Editing a nanobody against a Chitinophagaceae intein

The target is an intein from Chitinophagaceae, or possibly one domain of it: MFRILLFFFFIFSVHFSNAQQVTVAELRKFMDYDHFRIDTTLKKRGYLLMQKDIDSTSSLYQYSHIDHKEDDKDGRPTVIRSVQYMDVNTEKYSSRLLTYRTYDKDEYKDISVYLLSHNFRCTEKYNFQGAENLVYNSGDQTIRIKIFTTPMGDGRKFTAYEVELGK

The starting nanobody, numbered sequentially along its chain, is: QVQLVESGGGLVQAEGSLRLSCLVSGDAYNPKMHGWYRQAPGKQREFVARIIIQGVLDYADSVRGRFTISKDNSKKTLYLQMGSLQPEDTAVYYCRLISFWIYWGQGTQVTVSS

In silico complex, binder last:
Amino acid sequence: MFRILLFFFFIFSVHFSNAQQVTVAELRKFMDYDHFRIDTTLKKRGYLLMQKDIDSTSSLYQYSHIDHKEDDKDGRPTVIRSVQYMDVNTEKYSSRLLTYRTYDKDEYKDISVYLLSHNFRCTEKYNFQGAENLVYNSGDQTIRIKIFTTPMGDGRKFTAYEVELGK
Amino acid sequence: QVQLVESGGGLVQAEGSLRLSCLVSGDAYNPKMHGWYRQAPGKQREFVARIIIQGVLDYADSVRGRFTISKDNSKKTLYLQMGSLQPEDTAVYYCRLISFWIYWGQGTQVTVSS
Repeated sequence: MFRILLFFFFIFSVHFSNAQQVTVAELRKFMDYDHFRIDTTLKKRGYLLMQKDIDSTSSLYQYSHIDHKEDDKDGRPTVIRSVQYMDVNTEKYSSRLLTYRTYDKDEYKDISVYLLSHNFRCTEKYNFQGAENLVYNSGDQTIRIKIFTTPMGDGRKFTAYEVELGK
Repeated sequence: QVQLVESGGGLVQAEGSLRLSCLVSGDAYNPKMHGWYRQAPGKQREFVARIIIQGVLDYADSVRGRFTISKDNSKKTLYLQMGSLQPEDTAVYYCRLISFWIYWGQGTQVTVSS
């Protein structure tokens, strides 16, 4: 009886800790979602809308998973993960740029495993303005990885891992 | 910390020209959108011109053909070349950068006299 309860507790903890991460497979689906579907999906996972900027030809949304327990010396919460997307629609041009940022190196390992297992190959590596850039291709699909050091909300510097998808 | 510093504003006669500059300082120069907005007295801030990632240029109809936006990545500087200036172009001109966060400059005054 006690061993069954312990096993159930461990399963519950593992599932809860992974619920707020966004996988590469899910980011690829977001490229085809409308705003309301992305918004609903991220909010159900505990993401907060942190930034919104809309004008006649563009919209930008940024959702972040934040750490409510960590103090910010400027009163800002510590960002753990973010999904940002920007849509641009003019008479002659239409695009979406989707960026997932995490500071968790284990998520980056999972991203790398996904890319290799889905026939993405790194076709380009370069350093630019303090960031390592990795370009992955699979047929006509491109996924860009950027790795750099940046301050978080409390001013301390951490390694950020960004996954970028464009269309 | 990212900061935007505008320069090049001033007083100019109608049909004249000015070039505005916006210097980006700080470690997070990786813009997805970088542009110019303006606000005339008693009016709302309005879009003027911007560069989107991949180099796409976008202009407000009121300035298309008269203004040219460009950038120099090595100098971390955005430019607005303003030609054929008219009194209705009088405003405070603001630089705006979108990267991970949205940033605004403090603005530079442009005054076009008739």

All structures and binding outcomes here are computed predictions, not measurements.

The first variant puts leucine in place of the nanobody's Phe100, and computed binding goes down sharply. Phe100, in CDR3, lies against the target's Ser82 and Arg101, while its backbone hydrogen-bonds to Gln51, Gln62 and Gln84. With leucine there is no reliable docked structure, suggesting that the flat ring helps seat this loop.

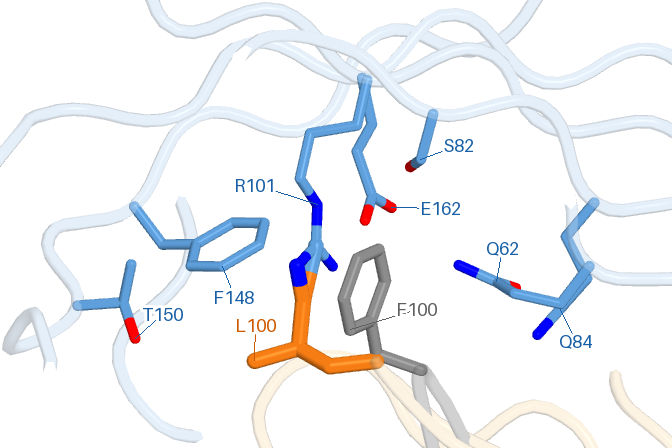
Leucine (orange) in place of Phe100 (gray), with target residues in blue, including Gln62, Ser82, Gln84 and Arg101. Only one of the repeated predictions is pictured each time, with dashes for its possible hydrogen bonds; the discussion ignores those that don't recur across predictions.

Glutamate in place of Tyr29 (CDR1), with serine in place of Arg96 (CDR3), is predicted to diminish binding. Tyr29 only grazes the target's Gln129, whereas glutamate forms a salt bridge with its Arg101 and reaches Phe148 and Thr150. Serine, however, gives up Arg96's salt bridge to the target's Asp53, which may outweigh those gains.

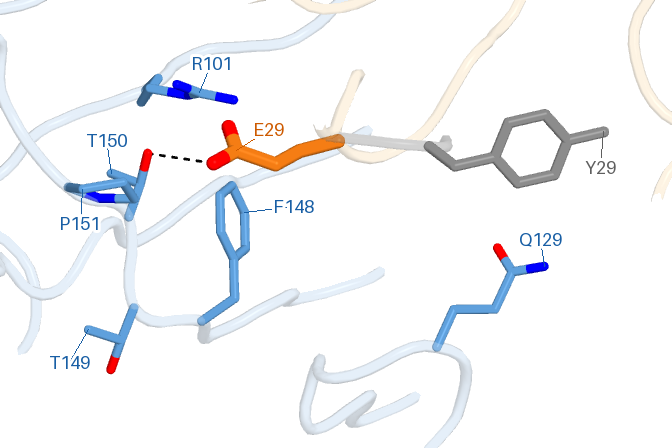
Glutamate in place of Tyr29, near the target's Arg101, Gln129, Phe148 and Thr150.

With tyrosine in place of Ile102 in CDR3, computed binding goes down steeply. Isoleucine rests against the target's Gln51 and Asp53, and its backbone hydrogen-bonds to Gln51. The variant cannot be placed with confidence, perhaps because the larger ring does not fit here.

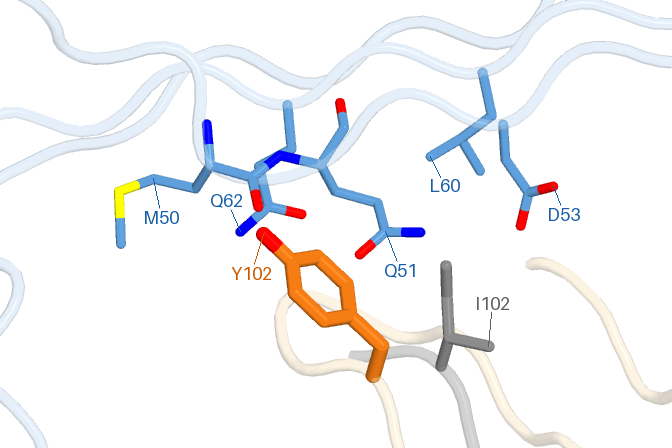
Tyrosine in place of Ile102, beside the target's Gln51, Asp53 and Leu60.

Two CDR1 edits, glutamine in place of Asp27 and serine in place of Lys32, are predicted to diminish binding greatly. Asp27 has no lasting contact, but Lys32 hydrogen-bonds to the target's Gln84 and Thr99 and lies along Leu97. No dependable complex emerges. Serine's short reach is the likelier cause, though the pairing leaves that open.

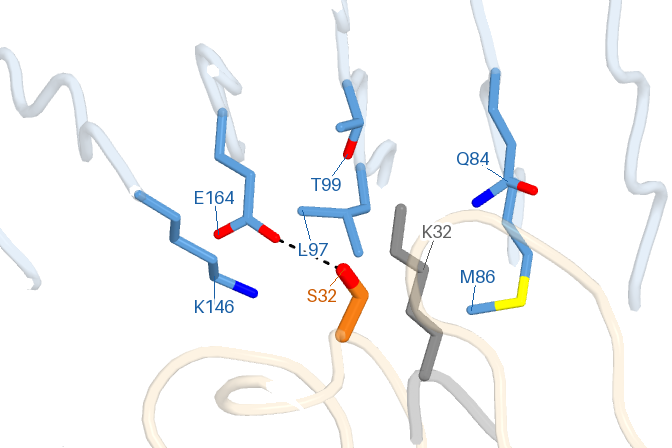
Serine in place of Lys32, near the target's Gln84, Leu97 and Thr99.

Asparagine in place of Lys32 comes with leucine in place of Arg96, and computed binding goes far down. The docking is again uncertain. Asparagine may be too short to reach the target's Gln84 and Thr99, and leucine cannot form a salt bridge with Asp53, so either could be responsible.

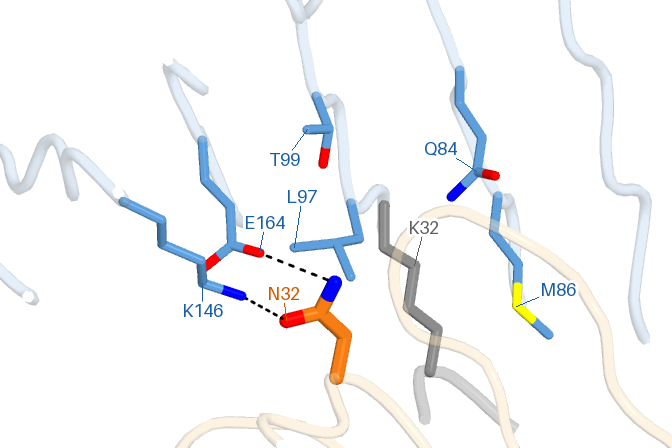
Asparagine in place of Lys32, near the target's Gln84, Met86, Leu97 and Thr99.

Computed binding goes down with glutamate in place of Asn30 (CDR1) and tyrosine in place of Phe100. Where Asn30 brushes the target's Lys146, glutamate forms salt bridges with Lys146 and Arg144 and touches Phe128. Tyrosine keeps the ring against Ser82 and Arg101, but the backbone hydrogen bonds to Gln51 and Gln62 disappear, possibly costing more than the new charge pairs return.

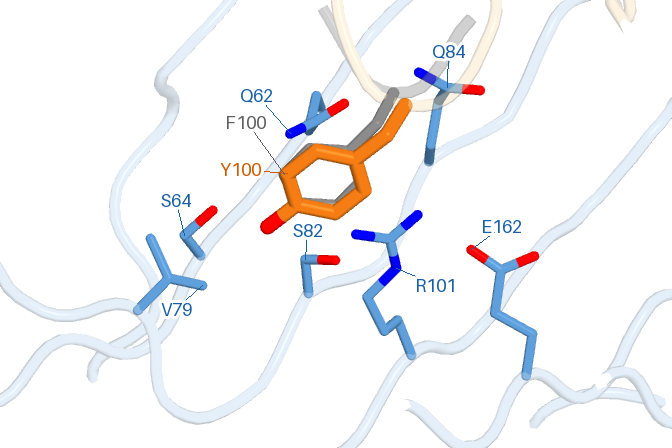
Tyrosine in place of Phe100, among the target's Gln62, Ser82, Gln84 and Arg101.

Leucine in place of Tyr29, together with phenylalanine in place of Ile52 (CDR2), is predicted to boost binding. Leucine settles against the target's Gln129 and Phe148. Ile52 touches only Val88, while the broader ring also covers Ser58 and Met86. The nanobody's Ile102 gains contact with Leu60 and a backbone hydrogen bond to Arg76. Better nonpolar packing plausibly explains the gain, and both edits enter the working design.

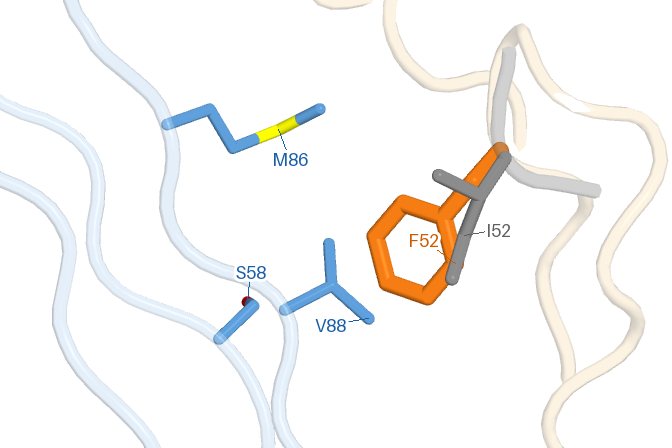
Phenylalanine in place of Ile52, by the target's Ser58, Met86 and Val88.

When arginine goes in place of Ser99 and lysine in place of Tyr103, both in CDR3, computed binding goes down heavily. Ser99's backbone hydrogen bond to the target's Gln84 is lost, and arginine pairs with Glu162 but sits close to the positive Lys146. Lysine gives up Tyr103's contact with the target's Arg76. The nanobody shifts, and its Leu29 leaves Phe148. Charge repulsion may contribute.

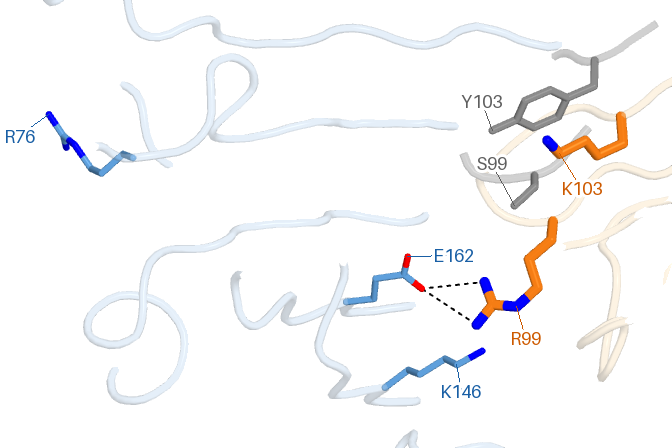
Arginine in place of Ser99 and lysine in place of Tyr103, with the target's Arg76, Lys146 and Glu162.

Tyrosine in place of Arg96, plus asparagine in place of Trp101 in CDR3, is predicted to diminish binding severely. Arg96 supplies the salt bridge to the target's Asp53, and Trp101 leans on Gln51, Arg76 and Val79. The variant has no trustworthy docked structure, so the two effects cannot be separated.

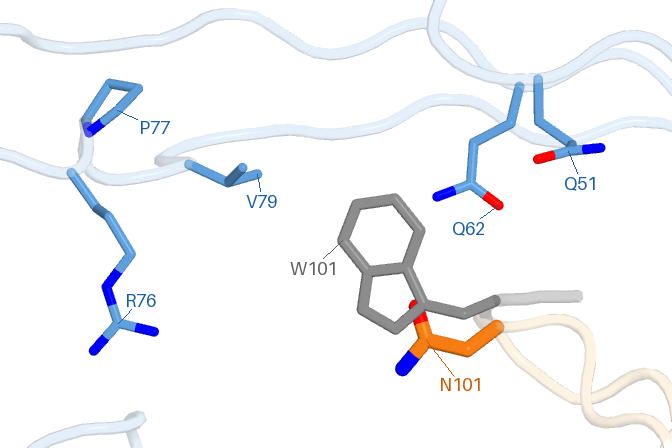
Asparagine in place of Trp101, near the target's Gln51, Arg76 and Val79.

Arginine in place of Lys32 makes computed binding go down. Like lysine, it hydrogen-bonds to the target's Gln84 and lies along Met86 and Leu97. It adds a hydrogen bond to Thr99 but packs less against Gln84, and the nanobody's Ile102 loses its backbone bond to Arg76. These small changes do not clearly explain the result.

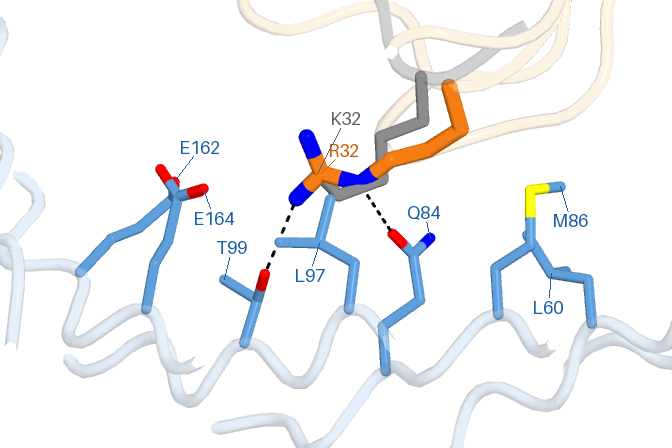
Arginine in place of Lys32, among the target's Gln84, Met86, Leu97 and Thr99.

With lysine in place of Met33 (CDR1) and glycine in place of Trp101, computed binding goes up. Met33 has no steady partner in the working design. Lysine forms salt bridges with the target's Asp53 and Asp55, hydrogen-bonds to Ser58 and the Asp53 backbone, and lays its carbon chain along Leu60 and Met86. Glycine surrenders nearly all of the tryptophan's contact, and the nanobody shifts. Lysine looks like the main contributor, though removing the bulky ring may help it settle. Both edits are kept.

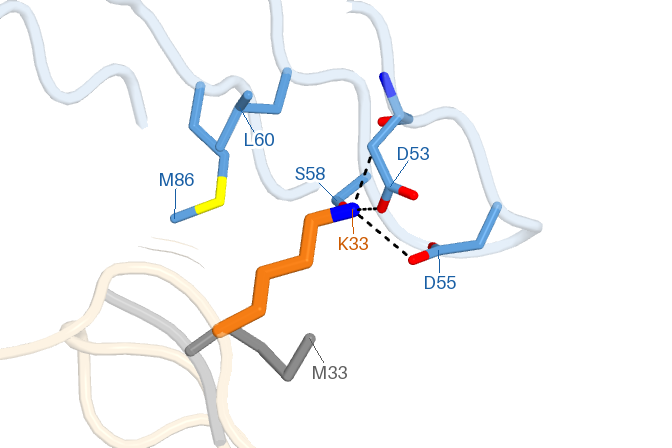
Lysine in place of Met33, near the target's Asp53, Asp55, Ser58, Leu60 and Met86.

On this new background, arginine in place of Lys32 is predicted to boost binding. It retains lysine's contacts with the target's Leu60, Met86 and Leu97 and the hydrogen bond to Gln84. It adds a bond to Thr99 and, despite nearing Lys146, a salt bridge to Glu164. That bridge is absent in the earlier arginine variant, so the shifted nanobody probably brings Glu164 within reach. Arg32 joins the working design.

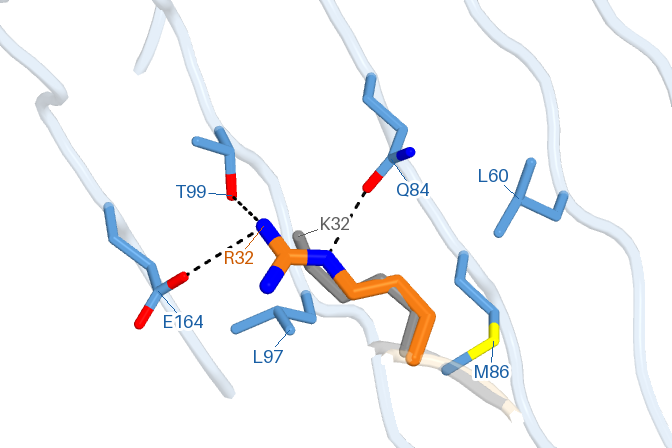
Arginine in place of Lys32, with the target's Leu60, Gln84, Thr99 and Glu164.

Serine in place of Val56 in CDR2 sends computed binding down. Valine nestles against the target's Val88 and Tyr93, which serine hardly reaches, and the nanobody's Phe52 loses contact with Thr57. This patch appears to favor a nonpolar partner.

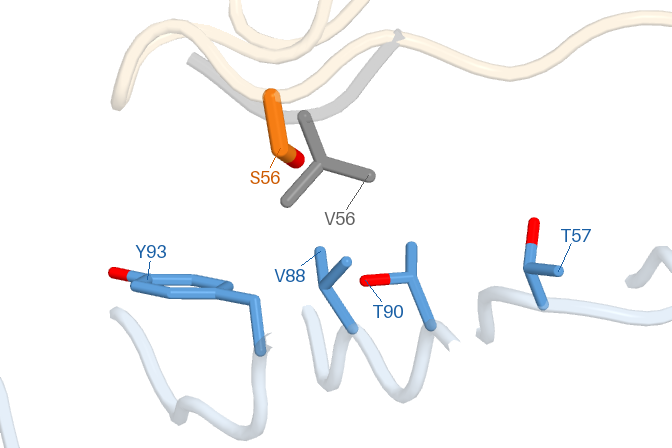
Serine in place of Val56, beside the target's Val88 and Tyr93.

Tyrosine in place of Phe52 and threonine in place of Ser99 leave computed binding essentially unchanged. Tyrosine gains a hydrogen bond to the target's Asp55 and stays against Thr57, Ser58 and Val88, but loses Met86. Threonine preserves the backbone bond to Gln84. The trade seems even, and neither edit is carried forward.

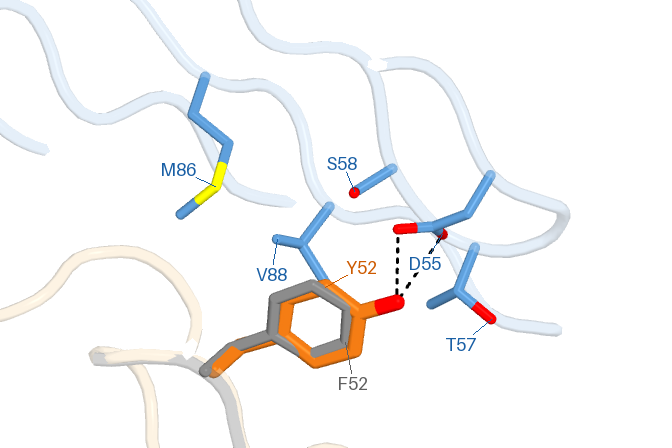
Tyrosine in place of Phe52, near the target's Asp55, Thr57, Ser58, Met86 and Val88.

Phenylalanine in place of Ser99, with methionine in place of Phe100, is predicted to diminish binding substantially. The backbone bonds to the target's Gln84 and Gln62 survive. Methionine still touches Gln62 and Arg101, but loses the ring's contacts with Ser82, Gln84 and Thr99. That fits the leucine result, although added bulk at position 99 may share the blame.

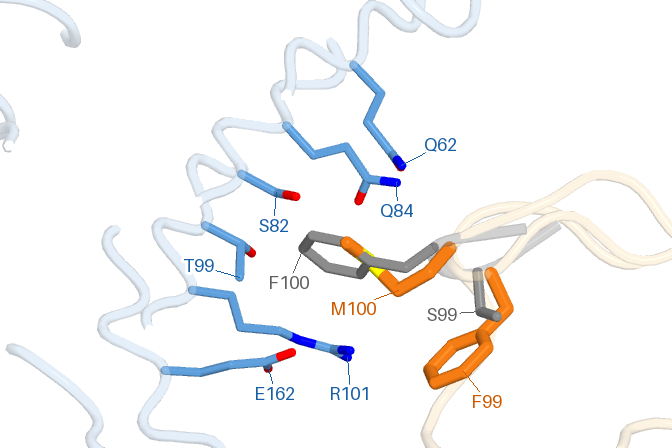
Phenylalanine in place of Ser99 and methionine in place of Phe100, with the target's Gln62, Ser82, Gln84 and Arg101.

The best design overall carries Leu29, Arg32, Lys33, Phe52 and Gly101. It has a confidently modelled interface, and its computed binding is far above that of the starting nanobody.

Its sequence is: QVQLVESGGGLVQAEGSLRLSCLVSGDALNPRKHGWYRQAPGKQREFVARIFIQGVLDYADSVRGRFTISKDNSKKTLYLQMGSLQPEDTAVYYCRLISFGIYWGQGTQVTVSS

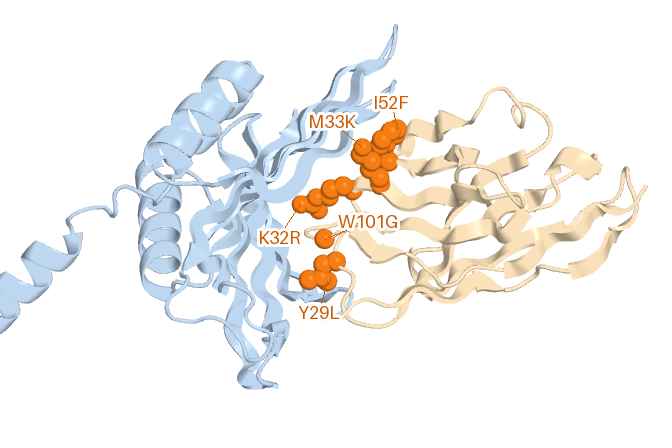
The final complex, with the target pale blue, the nanobody pale orange and the side chains that differ from the start as orange spheres.

The predictions favor long, positive side chains facing this target's acidic strand residues: the nanobody's Lys33, Arg50 and Arg96 toward Asp53 and Asp55, and Arg32 toward Glu164, provided the nanobody sits so that it can reach. They also favor an aromatic ring at position 52 over the target's Val88, valine at 56 against Val88 and Tyr93, and leucine at 29 beside Phe148. In CDR3 they prefer phenylalanine at 100 against the target's Arg101, a small residue at 99 with its backbone bonded to Gln84, and isoleucine at 102 by Gln51. Position 101 can do without its tryptophan, at least alongside Lys33.

The clearest things to avoid are leucine at 100, tyrosine at 102 and serine at 56. On evidence from paired edits only, the predictions also disfavor shortening position 32, removing the charge at 96, and placing large side chains at 99.